# Nanobody design against a Sphingosinicellaceae N-acetyltransferase

The target is an N-acetyltransferase family protein from Sphingosinicellaceae. The site consists mainly of one face of a helix and a neighbouring stretch of strand and loop. Nothing here has been measured: all structures and all effects on binding are a model's predictions.

Target sequence: MADPAIIRDARADDDAGILAIVNDAILNTTAWYDHAPWTTEHVAEWRTAKLATGLPLIIADVANGVAGFGTFGPFRARQAYAGTAEHSVYISNTSRGHGYGRQLLEALIGLARTRGLHTLVGGVDSLNAGSLAFHRALGFEEAGRLREVGRKFDRWLTLVFMQKLL

Starting nanobody: QVKLEESGGGLVQAGGSLRLSCAASGRGFDEYSMGWFRQTPGKERELVAAIQVLGDITHYADSVKGRFTISRDNAKSTVYLQMNSLKPEDTAVYYCAAIDTKGHIIYWGPGTQVTVSS

Here is the predicted structure of the unmutated complex.
Amino acid sequence: MADPAIIRDARADDDAGILAIVNDAILNTTAWYDHAPWTTEHVAEWRTAKLATGLPLIIADVANGVAGFGTFGPFRARQAYAGTAEHSVYISNTSRGHGYGRQLLEALIGLARTRGLHTLVGGVDSLNAGSLAFHRALGFEEAGRLREVGRKFDRWLTLVFMQKLL
Amino acid sequence: QVKLEESGGGLVQAGGSLRLSCAASGRGFDEYSMGWFRQTPGKERELVAAIQVLGDITHYADSVKGRFTISRDNAKSTVYLQMNSLKPEDTAVYYCAAIDTKGHIIYWGPGTQVTVSS
């Protein structure tokens, strides 16, 4: 473990770090299915809307800034799904391999339990073996595959749902 | 799939009140949390108020707490912003926004002008 992280709620000062992580994911990976990079205004609007609607956005705060962020929101916007959330965890390029993703996802699991949620689900690209293994190590199991539902970098992407019953 | 249209803006004296409405057409209004944002020329658009999809959770910017009230009527596919004790600093274009389960703003209205004279 290089630098210890403080896991805390996001605030406006984190927007630049969040933006850098989001745009790297959009432009250079299959971890984010958008095609156009975000703007500074988009991050600020997203963070404020997410927090204002009661959804968590947490940061792995390290000496050099934002190492990663994690969040969840309703799996679907229907009352019967109220016990199920979909989570996301993203780590800065320069911060990978230091256990920050584990800390973020463990914190999200704790928040989900405190809120009385029954299920967490995360969508993972089928070729992202590291993320699949990471989820399994934290007690997630593959719940389904949607073959060739995404398109990025001129190839079809298969989405794997990793599920944890809480 | 949802089209938003604001109304109720206009010119009002300081200390006065206005009620903004945002009517949604199309399907799926009841699947979104809703927000009111505002923007003055040369400044970034800021969140004013939000109401969660089920209506139980509301949020207000500090600058409007106690003066503004957000509400929604799913049967009419409409969200409201009651604005009381208006100040010149409240002058802005007010935008209605539909917010998905991940916090993304999916639809924006075209905006309605509110002008508060001193």

Numbering is sequential along each chain, with no antibody scheme. In the starting design, the binder's Asp30 and Glu31 in CDR1 form salt bridges with target Arg78. CDR2 meets target Ala52, Thr53 and Gln79, CDR3 spans target Trp38, Trp46, Ala49, Lys50, Pro74 and Ala77, and framework residues lie along the helix. Each candidate is built on and compared with the reference, the best design so far.

## Methionine in place of Gln52

With methionine in place of the binder's Gln52, the candidate ranks far lower than the starting design. This CDR2 glutamine hydrogen-bonds to the backbone of target Thr53, whereas the variant has no reliable pose. Methionine is similar in size but has no side-chain donor, so the loss of polarity is a possible cause.

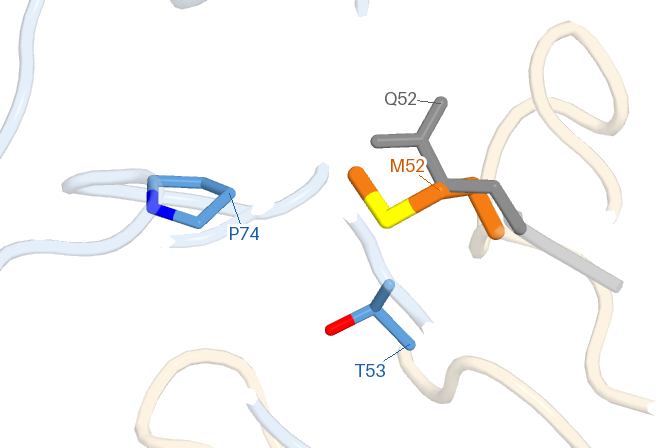
Methionine in place of Gln52 near target Thr53 and Pro74, with the old side chain gray, the new one orange and target residues blue. The close-ups each come from a single predicted structure, whose polar contacts are dashed; only those that persist from model to model count as bonds in the text.

## Glutamate in place of Gln52, alanine in place of Thr101

Glutamate in place of Gln52 and alanine in place of Thr101 make the modelled interaction much weaker. In the reference, Thr101 of CDR3 rests against target Pro74 and Ala77. Alanine offers less surface, and glutamate lacks glutamine's amide donor, but the model cannot place this candidate confidently and the two effects cannot be separated.

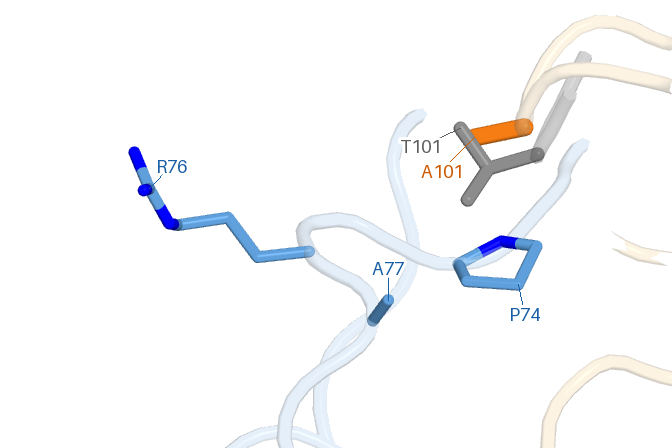
Alanine in place of Thr101, with target Pro74, Arg76 and Ala77.

## Glutamate in place of Gln52, phenylalanine in place of His104

Pairing glutamate in place of Gln52 with phenylalanine in place of His104 underperforms badly in silico. His104 of CDR3 normally lies against target Trp38 and Trp46. Phenylalanine keeps a ring while dropping its polar nitrogens, but no dependable pose shows what either new side chain does.

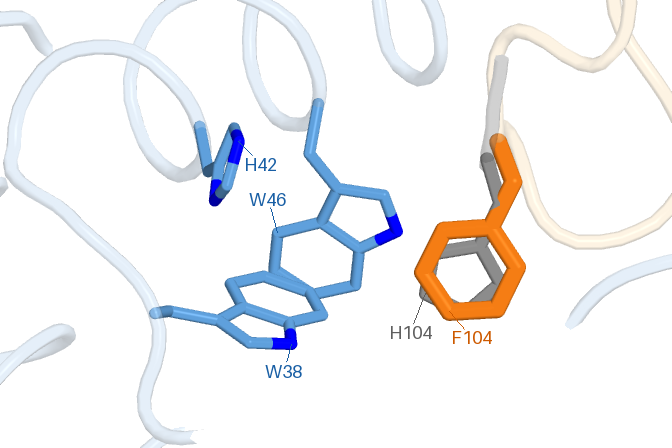
Phenylalanine in place of His104, with target Trp38, His42 and Trp46.

## Glutamine in place of Leu54, leucine in place of Gly103

A candidate with glutamine in place of Leu54 and leucine in place of Gly103 is far less likely to bind, by the model. Leu54 of CDR2 contacts target Gln79, and Gly103 of CDR3 grazes target Trp46, Ala49 and Lys50. A leucine there might crowd the helix, though the candidate's placement is uncertain and either change could be responsible.

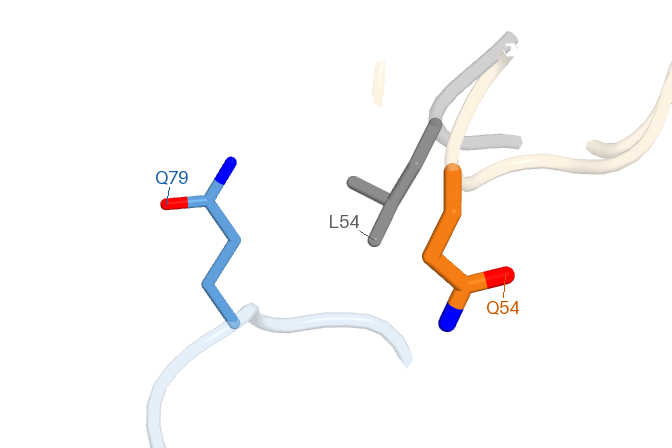
Glutamine in place of Leu54, overlaid on the reference pose beside target Gln79.

## Valine in place of Ile105

The modelled interaction gets weaker with valine in place of Ile105. This CDR3 isoleucine just reaches target Glu45, while the shorter valine makes no lasting contact. The salt bridge from binder Arg45 to target Glu45 also disappears, suggesting that isoleucine helps seat this edge of the interface.

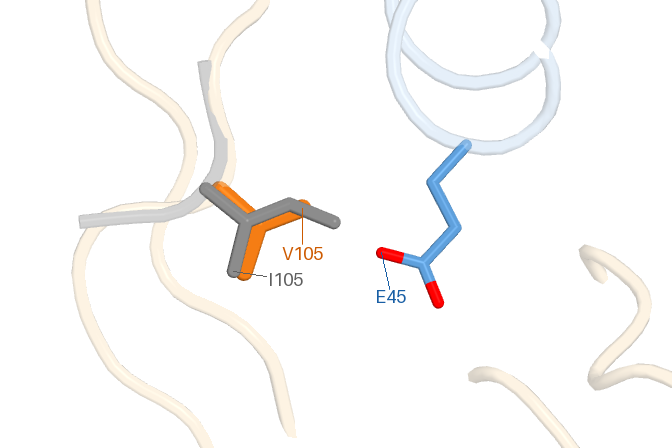
Valine in place of Ile105, with target Glu45.

## Arginine in place of Gly55, valine in place of Thr101

Arginine in place of Gly55 and valine in place of Thr101 leave the ranking about level, and the starting design remains the reference. Gly55 of CDR2 has no stable contact, and arginine only brushes target Ala82, Arg115 and Leu117. Valine, shaped much like threonine, preserves the packing against target Pro74 and Ala77.

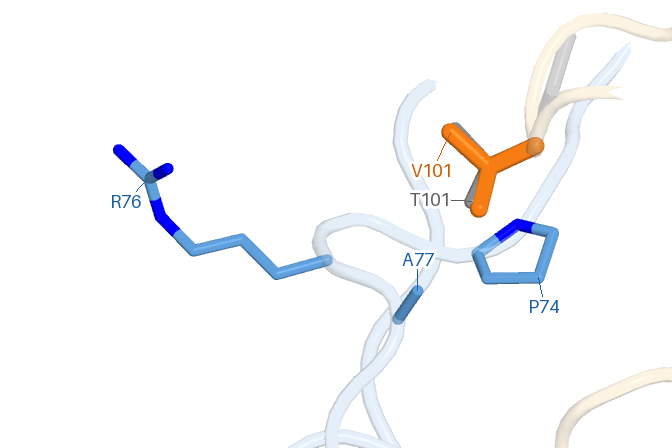
Valine in place of Thr101, with target Pro74, Arg76 and Ala77.

## Tyrosine in place of Leu54

Tyrosine in place of Leu54 outperforms the starting design in silico, giving a new reference. Where leucine meets only target Gln79, tyrosine also lies against Pro74, Ala77, Arg78 and Ala82 and hydrogen-bonds to the Arg76 backbone. Binder Glu31 gains contact with target Ala77. Wider coverage of this loop appears to outweigh the loss of binder Arg45's salt bridge.

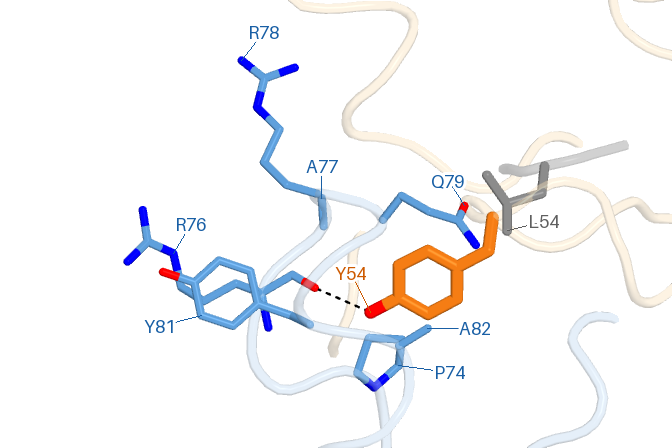
Tyrosine in place of Leu54, with target residues including Pro74, Arg76, Ala77, Arg78, Gln79 and Ala82.

## Arginine in place of Gln52

With arginine in place of Gln52, the candidate ranks about the same, so the reference stands. Glutamine's hydrogen bond to target Thr53 gives way to a glancing contact. That bond alone therefore seems insufficient to explain the sensitivity of this position.

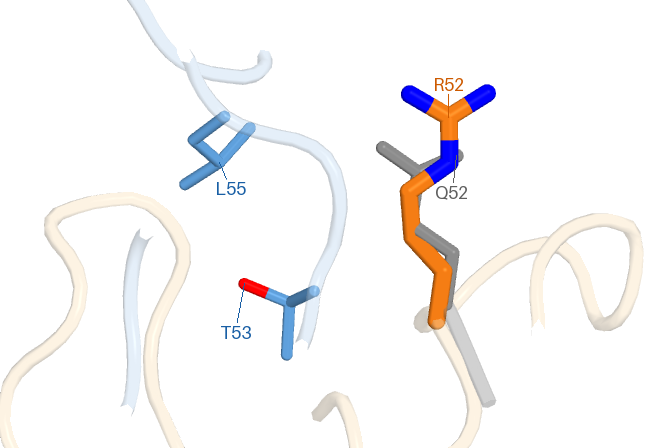
Arginine in place of Gln52, with target Thr53 and Leu55.

## Arginine in place of Gln52, glycine in place of Asp56

Combining arginine in place of Gln52 with glycine in place of Asp56 strengthens the modelled interaction, and both changes are carried forward. Arg52 now presses against target Thr53 and hydrogen-bonds to its backbone. Binder Arg45 regains its salt bridge, while binder Glu44 meets the like-charged target Glu41, and Tyr54 loses its hold on target Pro74 and Arg76.

Neither residue at position 56 makes steady target contact. Since arginine alone is neutral, glycine seems to make the difference in this background, perhaps by letting CDR2 bend or by removing a charge that competes for Arg52.

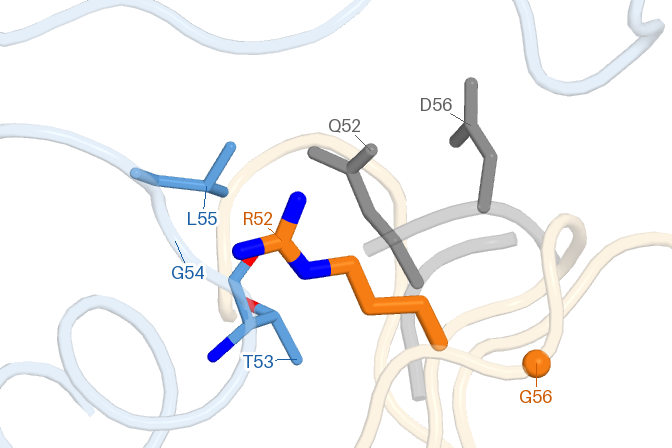
Arginine in place of Gln52 and glycine in place of Asp56, with target Thr53, Gly54 and Leu55.

## Glutamate in place of Arg52, isoleucine in place of Tyr54

The candidate with glutamate in place of Arg52 and isoleucine in place of Tyr54 ranks lower. Glu52 still touches target Thr53 and forms a salt bridge with target Arg115, but the backbone hydrogen bond is gone. Ile54 keeps target Gln79 and adds Pro74 and Ala82, while the flanking binder backbone hydrogen-bonds to Gln79. Meanwhile, binder Glu44 and Arg45 lose their helix contacts, so the gains in CDR2 may come at the framework's expense.

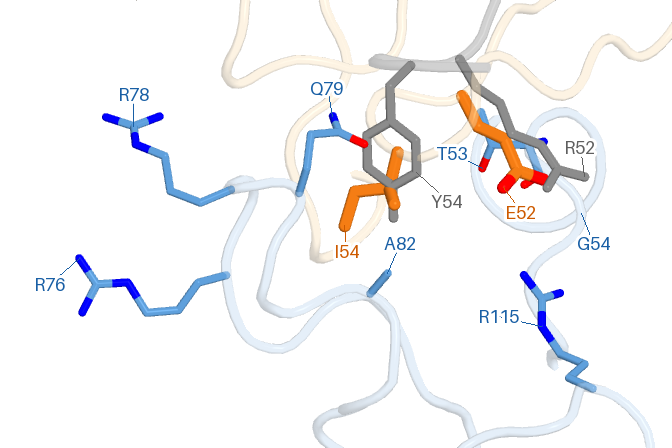
Glutamate in place of Arg52 and isoleucine in place of Tyr54, with target residues including Thr53, Gln79, Ala82 and Arg115.

## Phenylalanine in place of Ile99

By the model, binding is much less likely with phenylalanine in place of Ile99. At this CDR3 position, both side chains contact target Ala49 and Thr53, though binder Arg45 loses its salt bridge. The ring may be too bulky against the helix, but the contacts do not explain so large a drop.

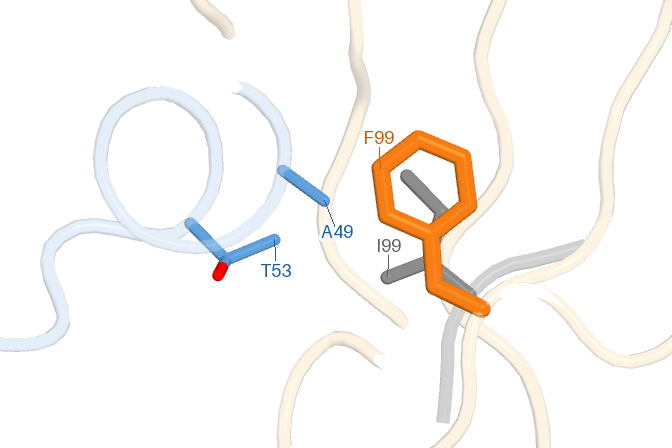
Phenylalanine in place of Ile99, with target Ala49 and Thr53.

## Glutamate in place of Arg52, phenylalanine in place of His104

Glutamate in place of Arg52, together with phenylalanine in place of His104, ranks far below the reference. Phe104 retains histidine's contacts with target Trp38 and Trp46, but Glu52 loses the hydrogen bond and hardly reaches target Thr53. Binder Glu44 and Arg45 again let go of the helix, and Tyr54's renewed contact with target Pro74 and Arg76 does not compensate.

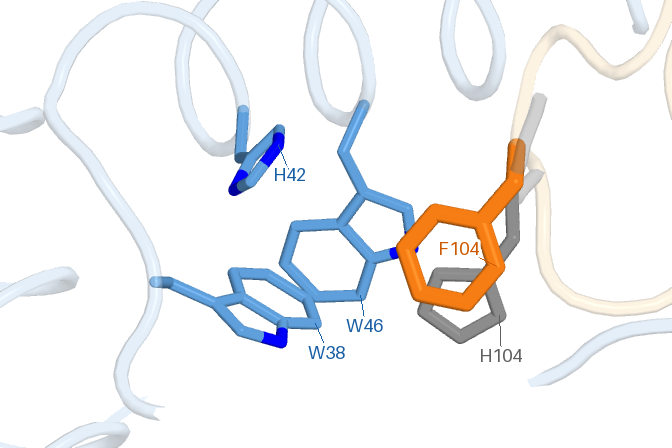
Phenylalanine in place of His104, beside target Trp38, His42 and Trp46.

## Valine in place of Ala50, phenylalanine in place of Tyr54

With valine in place of Ala50 and phenylalanine in place of Tyr54, the candidate ranks higher and becomes the reference. Ala50 of CDR2 only skims target Ala52, whereas valine sits against it, and framework Leu47 gains contact with target Thr48. Phe54 keeps target Gln79 and adds Ala77, although binder Ile99 loses target Thr53. Closer nonpolar packing is a plausible reason, but neither change is tested alone.

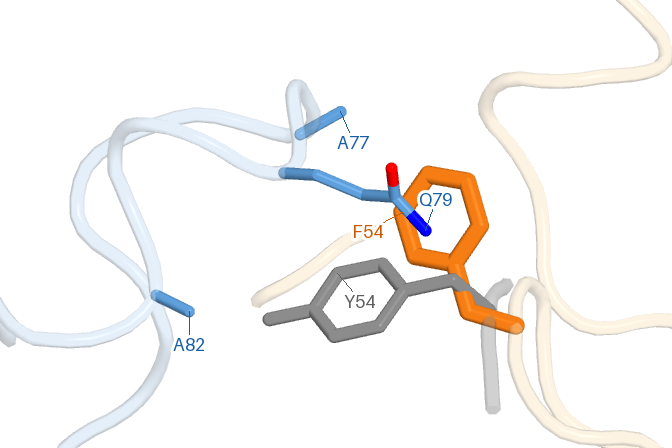
Phenylalanine in place of Tyr54, with target Ala77, Gln79 and Ala82.

## Glutamate in place of Arg52

On its own, glutamate in place of Arg52 greatly weakens the modelled interaction. Arginine's packing and hydrogen bond at target Thr53 shrink to a marginal touch. Binder Lys102 loses target Gly73, while Phe54 picks up target Pro74. A shorter, acidic side chain probably suits the backbone carbonyls at this end of the helix poorly.

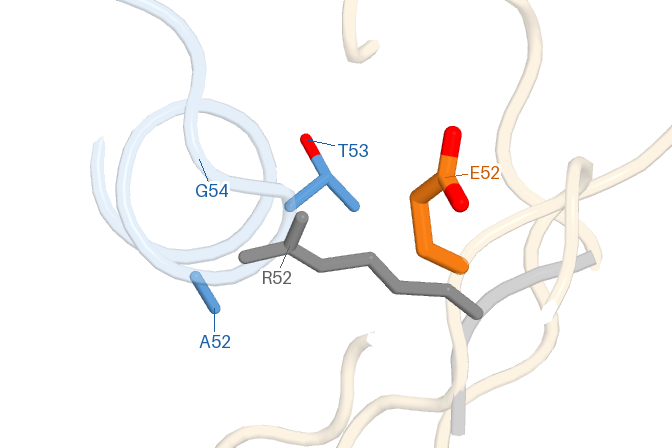
Glutamate in place of Arg52, with target Ala52, Thr53 and Gly54.

## Aspartate in place of Phe54, tryptophan in place of His104

A candidate carrying aspartate in place of Phe54 and tryptophan in place of His104 underperforms by a wide margin in silico. Asp54 trades target Ala77 and Gln79 for Pro74. Trp104 keeps target Trp46 but leaves Trp38 for Ala49, Lys50, Leu55 and Pro74. Binder Glu31 loses target Ala77 and its salt bridge with Arg78, suggesting that one or both changes disturb the fit against the loop.

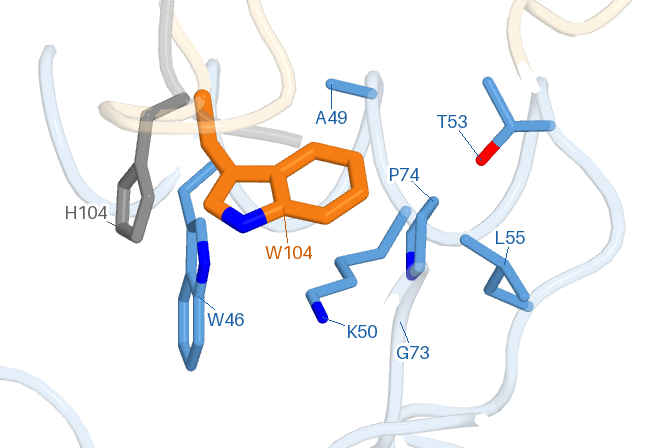
Tryptophan in place of His104, with target residues including Trp46, Ala49, Lys50, Leu55 and Pro74.

## Tryptophan in place of Val50, aspartate in place of Arg52

Tryptophan in place of Val50 and aspartate in place of Arg52 make binding far less likely, by the model. The reference residues lie against target Ala52 and Thr53, but the variant finds no trustworthy pose. Tryptophan may overfill the space, and aspartate may share glutamate's drawbacks.

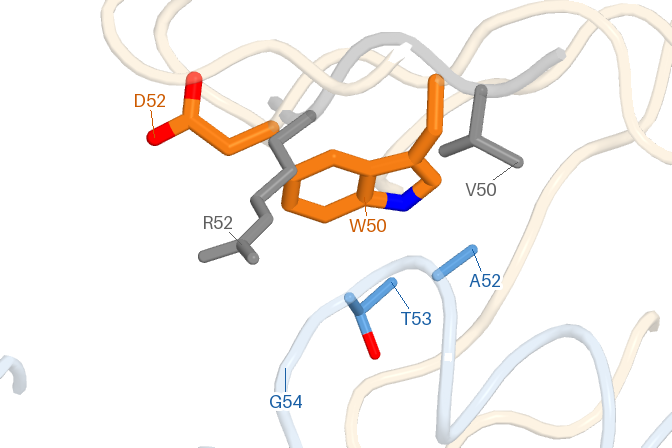
Tryptophan in place of Val50 and aspartate in place of Arg52, with target Ala52, Thr53 and Gly54.

## The resulting design

The best design carries valine in place of Ala50, arginine in place of Gln52, phenylalanine in place of Leu54 and glycine in place of Asp56, all in CDR2. It ranks far higher than the start, and its interface is predicted with confidence.

Final sequence: QVKLEESGGGLVQAGGSLRLSCAASGRGFDEYSMGWFRQTPGKERELVAVIRVFGGITHYADSVKGRFTISRDNAKSTVYLQMNSLKPEDTAVYYCAAIDTKGHIIYWGPGTQVTVSS

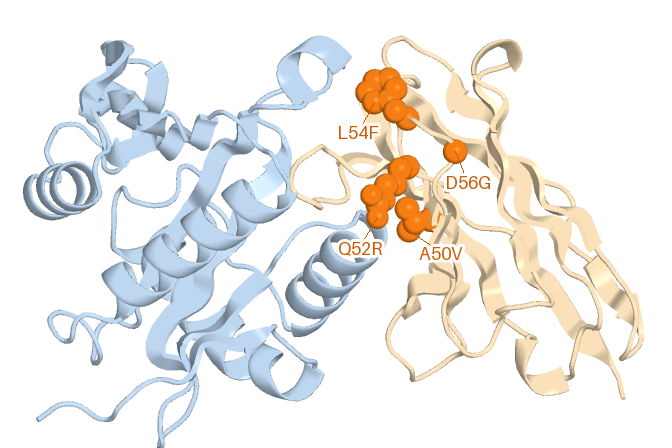
The final complex, with the target pale blue, the binder pale orange and side chains that differ from the start as orange spheres.

## What this target wants from a binder

In the binder's CDR2, the predictions favor an aromatic ring at 54 against the target's Ala77 and Gln79, and a polar hydrogen-bond donor at 52 facing target Thr53, preferably arginine accompanied by Gly56. A compact valine at 50, against target Ala52, is favored in combination with Phe54.

The rest of the modelled interface relies on retained residues. Acidic Asp30 and Glu31 pair with target Arg78, Thr101 lies on target Pro74, Lys102 bridges to target Glu86, and His104 meets target Trp38 and Trp46. The binder's Phe37, Arg45, Leu47, Ile99, Ile105 and Trp108 line the helix.

The predictions argue against methionine or glutamate at binder position 52, phenylalanine at 99 and valine at 105. Aspartate at 52, glutamine or aspartate at 54, and bulkier residues at 103 or 104 also warrant caution, as does tryptophan at 50, although each ranks lower only in candidates that carry another change.